The target was the HicA protein from Rhizobiaceae.

Target sequence: MKPAVIREIKELAAEAGADSWELIREGKHLIIDFRFPDRTVRQVMAATPSGPRARRNEAAWLRRKAAA

Starting nanobody, numbered sequentially along the chain: EVQLQASGGGLVQAGGSLRLSCAASGRTISTYVVAWFRQAPGKEREFVTAISWSGGSTSYTDSVKGRFTISRDNAKNTVYLEMNSLKPEDTAVYYCATVETITFFDDWEPEDYEYWGQGTQVTVSS

Structure prediction before any mutation:
Amino acid sequence: MKPAVIREIKELAAEAGADSWELIREGKHLIIDFRFPDRTVRQVMAATPSGPRARRNEAAWLRRKAAA
Amino acid sequence: EVQLQASGGGLVQAGGSLRLSCAASGRTISTYVVAWFRQAPGKEREFVTAISWSGGSTSYTDSVKGRFTISRDNAKNTVYLEMNSLKPEDTAVYYCATVETITFFDDWEPEDYEYWGQGTQVTVSS
């Protein structure tokens, strides 16, 4: 996985408040498990960085799923 | 846990129509992307169409554009595939699959999806 993509995942995890993350699959798309205190939230992500707006949207989604 | 049940397949003449249903149970799928894949004998499972969690975005493989329509009815926890102008090359087992994600792609792969239904057979005779 390219360094720019790893940075994107780390920034997403930080913005969403995840404790950690795990790469489940690296293919055309990425499957990432984001770990929160009470649950794990899976996300299918682009294999290339998506930019700050997309990251904000994904972080908000992850926060909602983690809180649910 | 999401359980998916695909139904509505059958035998039709070329040019005919069918409507497939993918009914979900266990959890509401209102926050899930739902897709249809199909597999013809001796071939790999291929992407047909997907609909975003909100229904605001749809994607179709080129060979079905203009003929197939995906839709969702969250009140019934069900996704539909209307298939018109059917061709013999549409013959396959059709599977619905789902994954909970905000992201939406034009190039979904089977490995992107977490839950799968049993298939429903569609056979189009010439």

All structures and binding effects here were predicted by a model, so experiments might show something different.

The first variant carried T101V, in the binder's CDR3 loop, and scored below the starting design. T101 had made a hydrogen bond to target Q43, and with valine the complex could not be modelled reliably. Valine has nearly the shape of threonine but lacks its hydroxyl, which suggested that polarity mattered here.

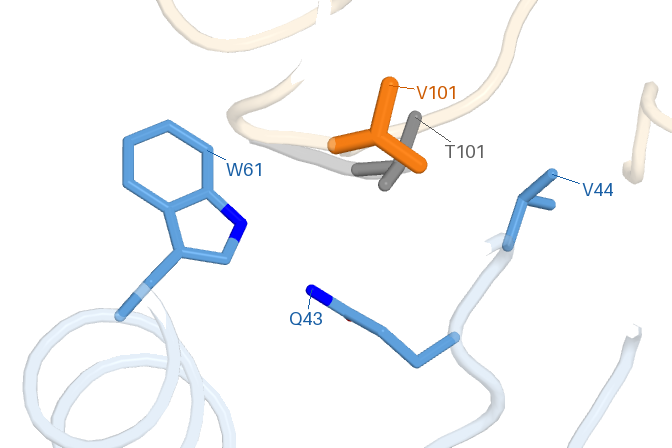
T101V is shown with target Q43, V44 and W61, with the old side chain in gray, the new one in orange and the target's residues in blue. Dashes in these pictures mark polar contacts in a single prediction; a bond that most other predictions lack is treated as absent in the text.

E114Q gave a better predicted binder than the starting design and became the running best. Both glutamate and glutamine only grazed target R42. The mutation removed a negative charge at the edge of the interface, but the contacts did not explain the gain.

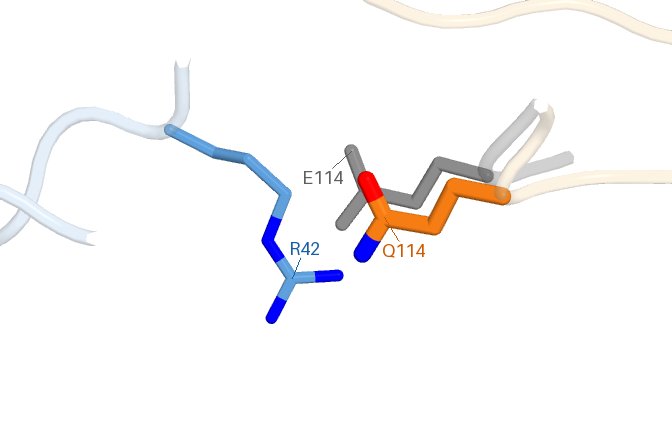
E114Q is shown beside target R42.

Three CDR3 mutations together, T101N, I102P and F105N, scored far below the running best. T101 had hydrogen-bonded to target Q43 and the V44 backbone, I102 had rested against target E58 and W61, and F105 had covered target H29, V44, M45 and A46. The variant had no dependable binding position, and this result alone could not single out a cause.

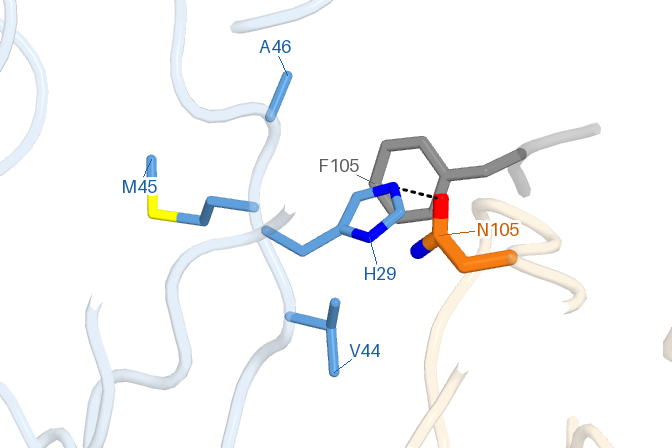
F105N is shown with target H29, V44, M45 and A46.

Combining T31Y in CDR1 with T101N and I102P was expected to help, and all three were carried forward. N101 kept the hydrogen bond to the target's V44 backbone but lost the one to Q43, P102 lay against target Q43 and W61, and Y31 found no consistent partner. Elsewhere, binder E109 gained a hydrogen bond to the target's K28 backbone, while binder V99 and T103 lost contacts. Proline may have stiffened the loop usefully, although no single mutation could be credited.

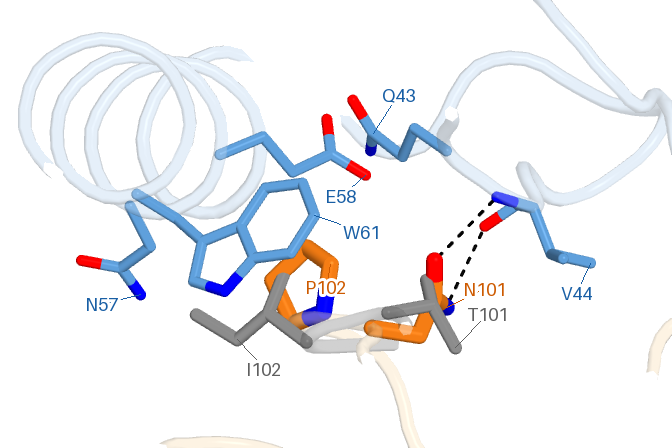
I102P and T101N are shown among target Q43, V44, N57, E58 and W61.

A variant with Y31T, P102G and F105Y was a poorer predicted binder than the running best. It did add contacts: binder T31 and W53 met target W61, and Y105 hydrogen-bonded to the target backbone at V44 and A46. G102, however, hardly reached target Q43 and W61. Replacing a rigid ring with flexible glycine may have cost more than the additions returned.

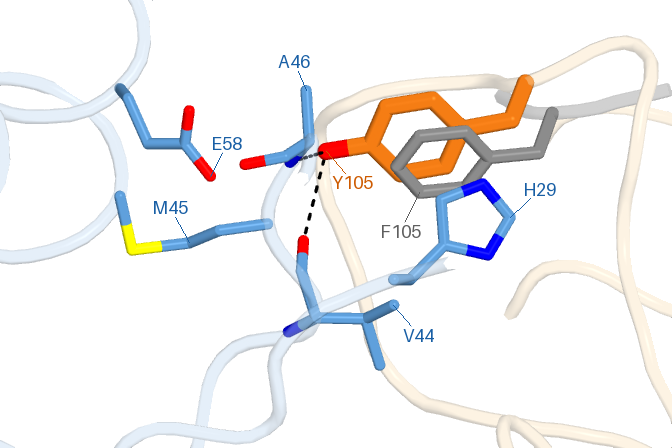
F105Y is shown with target H29, V44, M45, A46 and E58.

T103L, in CDR3, was expected to hurt badly. T103 had only brushed target E58, yet leucine left the binder without a reliable placement. The small, polar, beta-branched threonine may have supported the loop's shape, a role that its contacts with the target would not reveal.

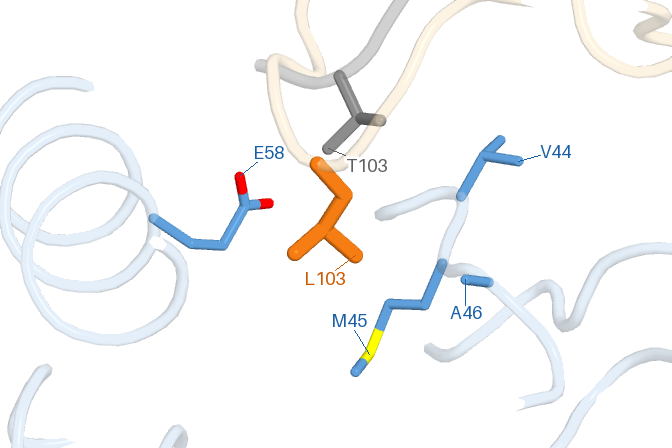
T103L is shown near target V44, M45, A46 and E58.

With F105Y, E109R and E111D, the design scored far below the running best and could not be placed with confidence. Binder E109 had contacted target K28, and binder E111 had formed a salt bridge with target R25. Arginine brought positive charge toward these basic residues, while aspartate shortened the reach of an acid. Either could have been costly, but their effects were not separated from that of F105Y.

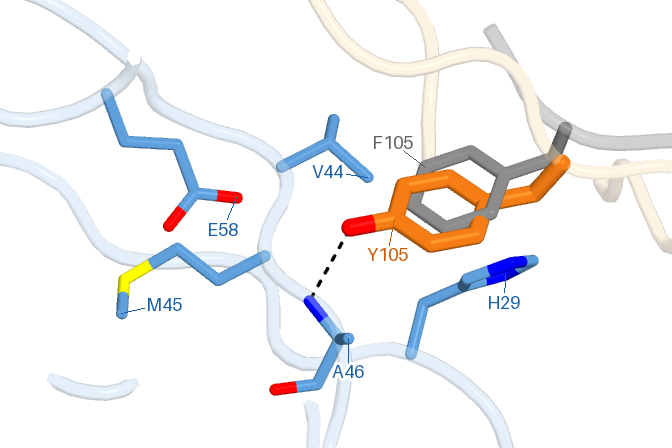
F105Y appears alongside target H29, V44, M45, A46 and E58.

F105N alone made a much poorer predicted binder, with no trustworthy model of the complex. The phenylalanine ring had spanned target H29, V44, M45 and A46, a surface that a small polar amide probably could not cover. This also made F105N a likely cause of the earlier loss when it accompanied T101N and I102P.

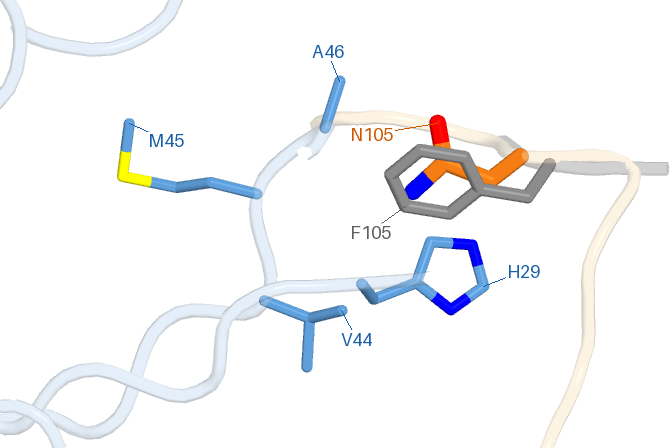
F105N appears against target H29, V44, M45 and A46.

The combination of V99W, F105A and D112N was expected to hurt greatly, and it yielded no clear binding arrangement. It added bulk where V99 had just reached target V44 and removed the ring at 105. It also neutralized D112, which had hydrogen-bonded to target H29. Losing the ring was a plausible cause, though the other mutations may have contributed.

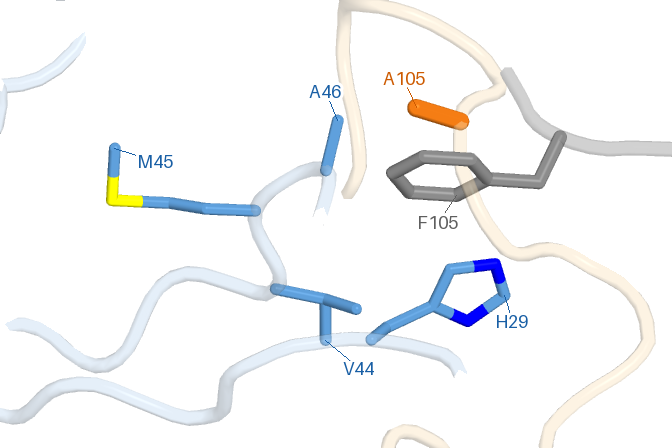
F105A, laid onto the earlier design's pose, is shown with target H29, V44, M45 and A46.

Y113F scored above the running best and replaced it. Neither tyrosine nor phenylalanine held a lasting contact with the target from this CDR3 position, so direct contacts did not account for the result. Removing the hydroxyl may have changed how the loop sat against the rest of the nanobody.

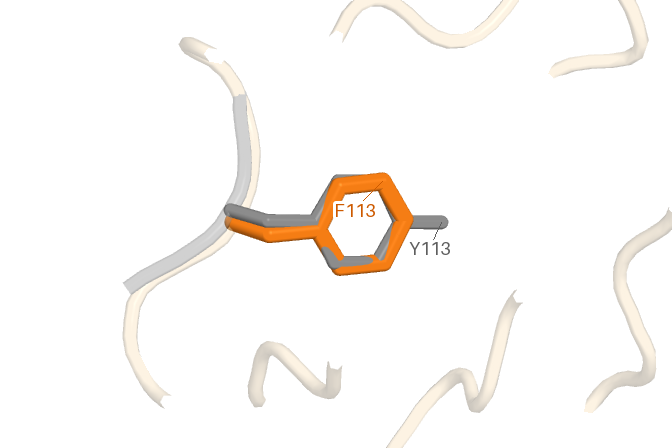
Y113F is shown with no target residue close enough to be drawn.

On this updated background, T103L gave a far poorer predicted binder. As before, threonine had made only glancing contact with target E58, and the leucine variant could not be positioned reliably. Y113F had evidently not made this site more accepting of leucine.

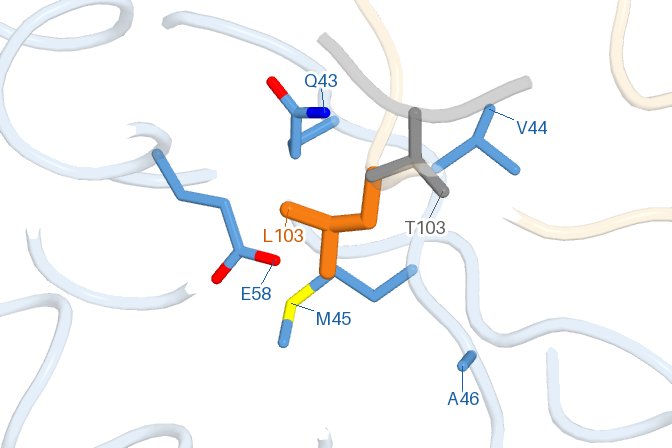
T103L is shown with target Q43, V44, M45, A46 and E58.

The N101Y variant scored far below the running best. N101 had nestled against target V44 and hydrogen-bonded to its backbone, whereas tyrosine produced no convincing complex. Together with T101V, this suggested a need for both small size and polarity: valine lacked the polar group, and tyrosine held its hydroxyl at the far end of a bulky ring.

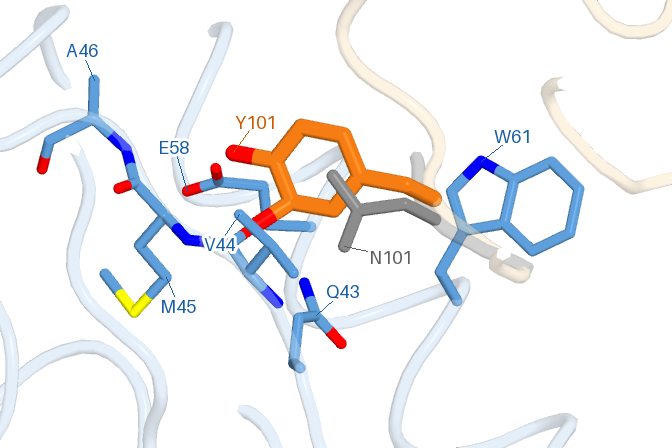
N101Y is shown among target Q43, V44, M45, A46, E58 and W61.

D112P, in CDR3, was expected to hurt severely. Aspartate had touched target H29 and V44 and hydrogen-bonded to the histidine, while proline leaned on target I31 and V44 and lost that bond. New contacts formed elsewhere, including a salt bridge from binder D107 to target K28. They apparently could not make up for the missing aspartate or for proline's constraint on the backbone.

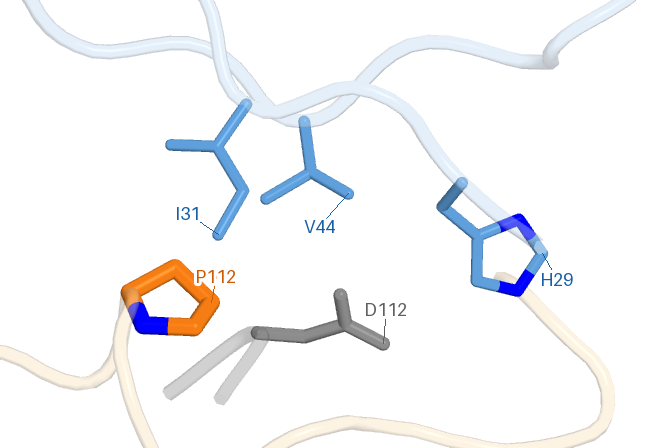
D112P is shown beside target H29, I31 and V44.

E109G made a poorer predicted binder. In the running best, E109 formed a salt bridge with target R25, lay along target K28 and hydrogen-bonded to its backbone. Glycine merely skimmed target H29. Binder Y31, which by now touched target W61 and hydrogen-bonded to target R64, also lost those contacts. The simplest reading was that this basic patch favored an acidic partner.

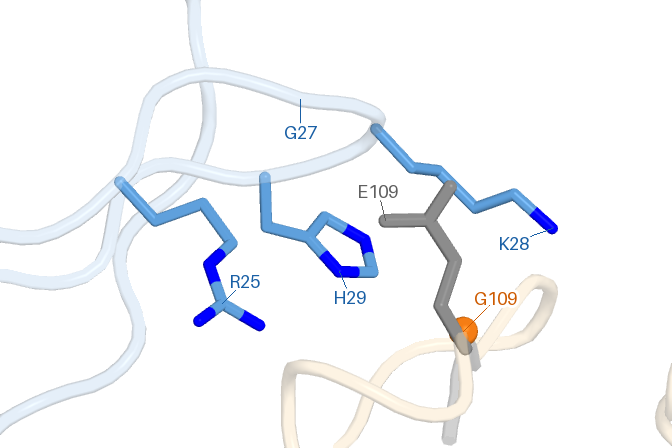
E109G is shown with target R25, G27, K28 and H29.

Two positions along the loop, E111I scored far below the running best. Isoleucine still lay against target R25 and also reached target I31, but it could not preserve glutamate's salt bridge to the arginine. Charge pairing seemed to be worth more here than added hydrophobic contact.

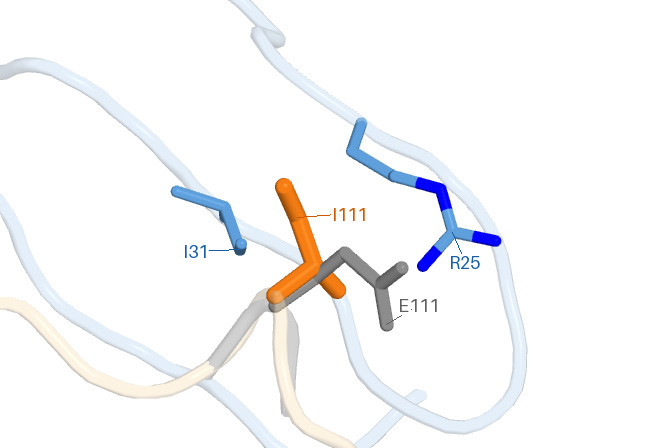
E111I is shown next to target R25 and I31.

F105Y on its own gave a better predicted binder and became the running best. Tyrosine retained the ring's contacts with target H29, V44, M45 and A46 and added hydrogen bonds to the backbone of V44 and A46. These probably explained the gain, which came even though binder Y31 let go of target W61 and R64. The two earlier variants containing F105Y had therefore probably suffered from their other mutations.

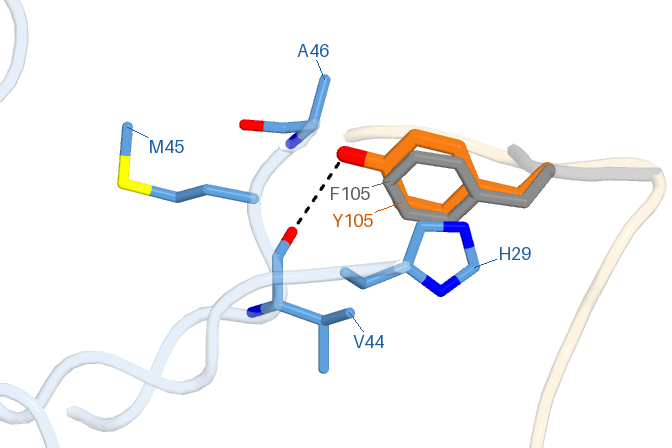
F105Y is shown against target H29, V44, M45 and A46.

Together, Y105R, D107S and D112W were expected to hurt greatly, and no reliable complex emerged. Binder D107 and D112 had both hydrogen-bonded to target H29, and the Y105 ring had rested on it too. The variant thus replaced three partners of one histidine at once, leaving each mutation's share of the loss unknown.

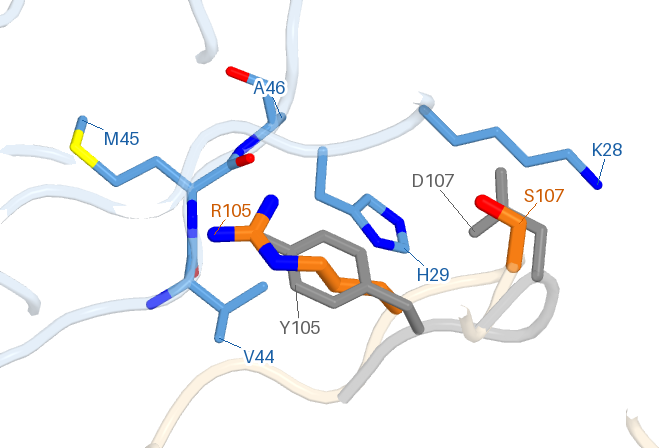
Y105R and D107S, laid onto the earlier design's pose, are shown with target K28, H29, V44, M45 and A46.

Tried with Y105 in place, T103L scored far below the running best. This time the complex could be modelled, and leucine made fuller contact with target E58 than threonine had. The contacts did not explain the loss, though a role for threonine in shaping the loop remained plausible.

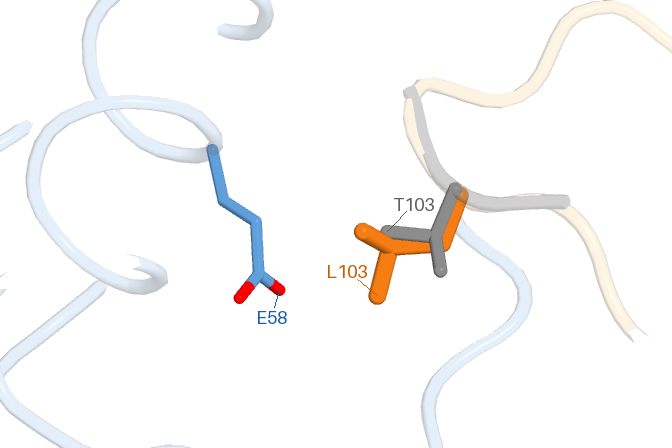
T103L is shown beside target E58.

The best design overall carried T31Y, T101N, I102P, F105Y, Y113F and E114Q. It was a far better predicted binder than the starting nanobody, and its interface was modelled with confidence.

Final sequence: EVQLQASGGGLVQAGGSLRLSCAASGRTISYYVVAWFRQAPGKEREFVTAISWSGGSTSYTDSVKGRFTISRDNAKNTVYLEMNSLKPEDTAVYYCATVENPTFYDDWEPEDFQYWGQGTQVTVSS

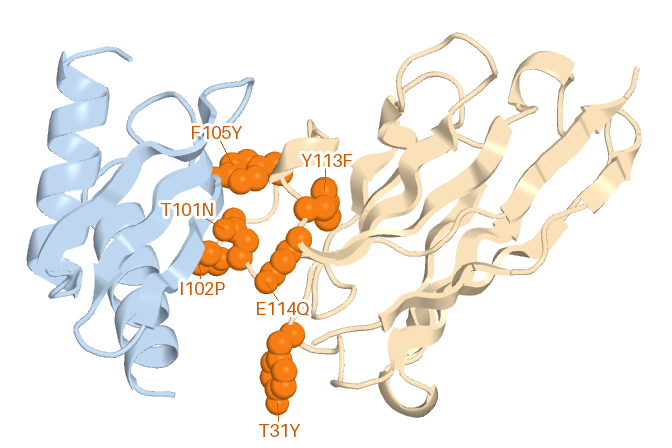
The whole final complex is shown with the target in pale blue, the binder in pale orange and the side chains that differ from the start as orange spheres.

The predictions favored an interface carried by CDR3. At binder position 105 they preferred an aromatic ring over target H29 and V44 to A46, ideally tyrosine, which could also bond to the backbone. Position 101 suited a small polar residue able to reach the target's V44 backbone. Beside it, P102 rested on target Q43 and W61 and E100 paired with target K65, although neither was tested alone. Acidic side chains at binder 107, 109, 111 and 112 complemented target R25, K28 and H29, with single mutations supporting the latter three. The predictions also favored T103, F113 and Q114 despite their scant contact with the target. The changes to avoid were removing the ring at 105, placing a nonpolar or bulky residue at 101, putting leucine at 103, and giving up the acids facing target R25 and H29.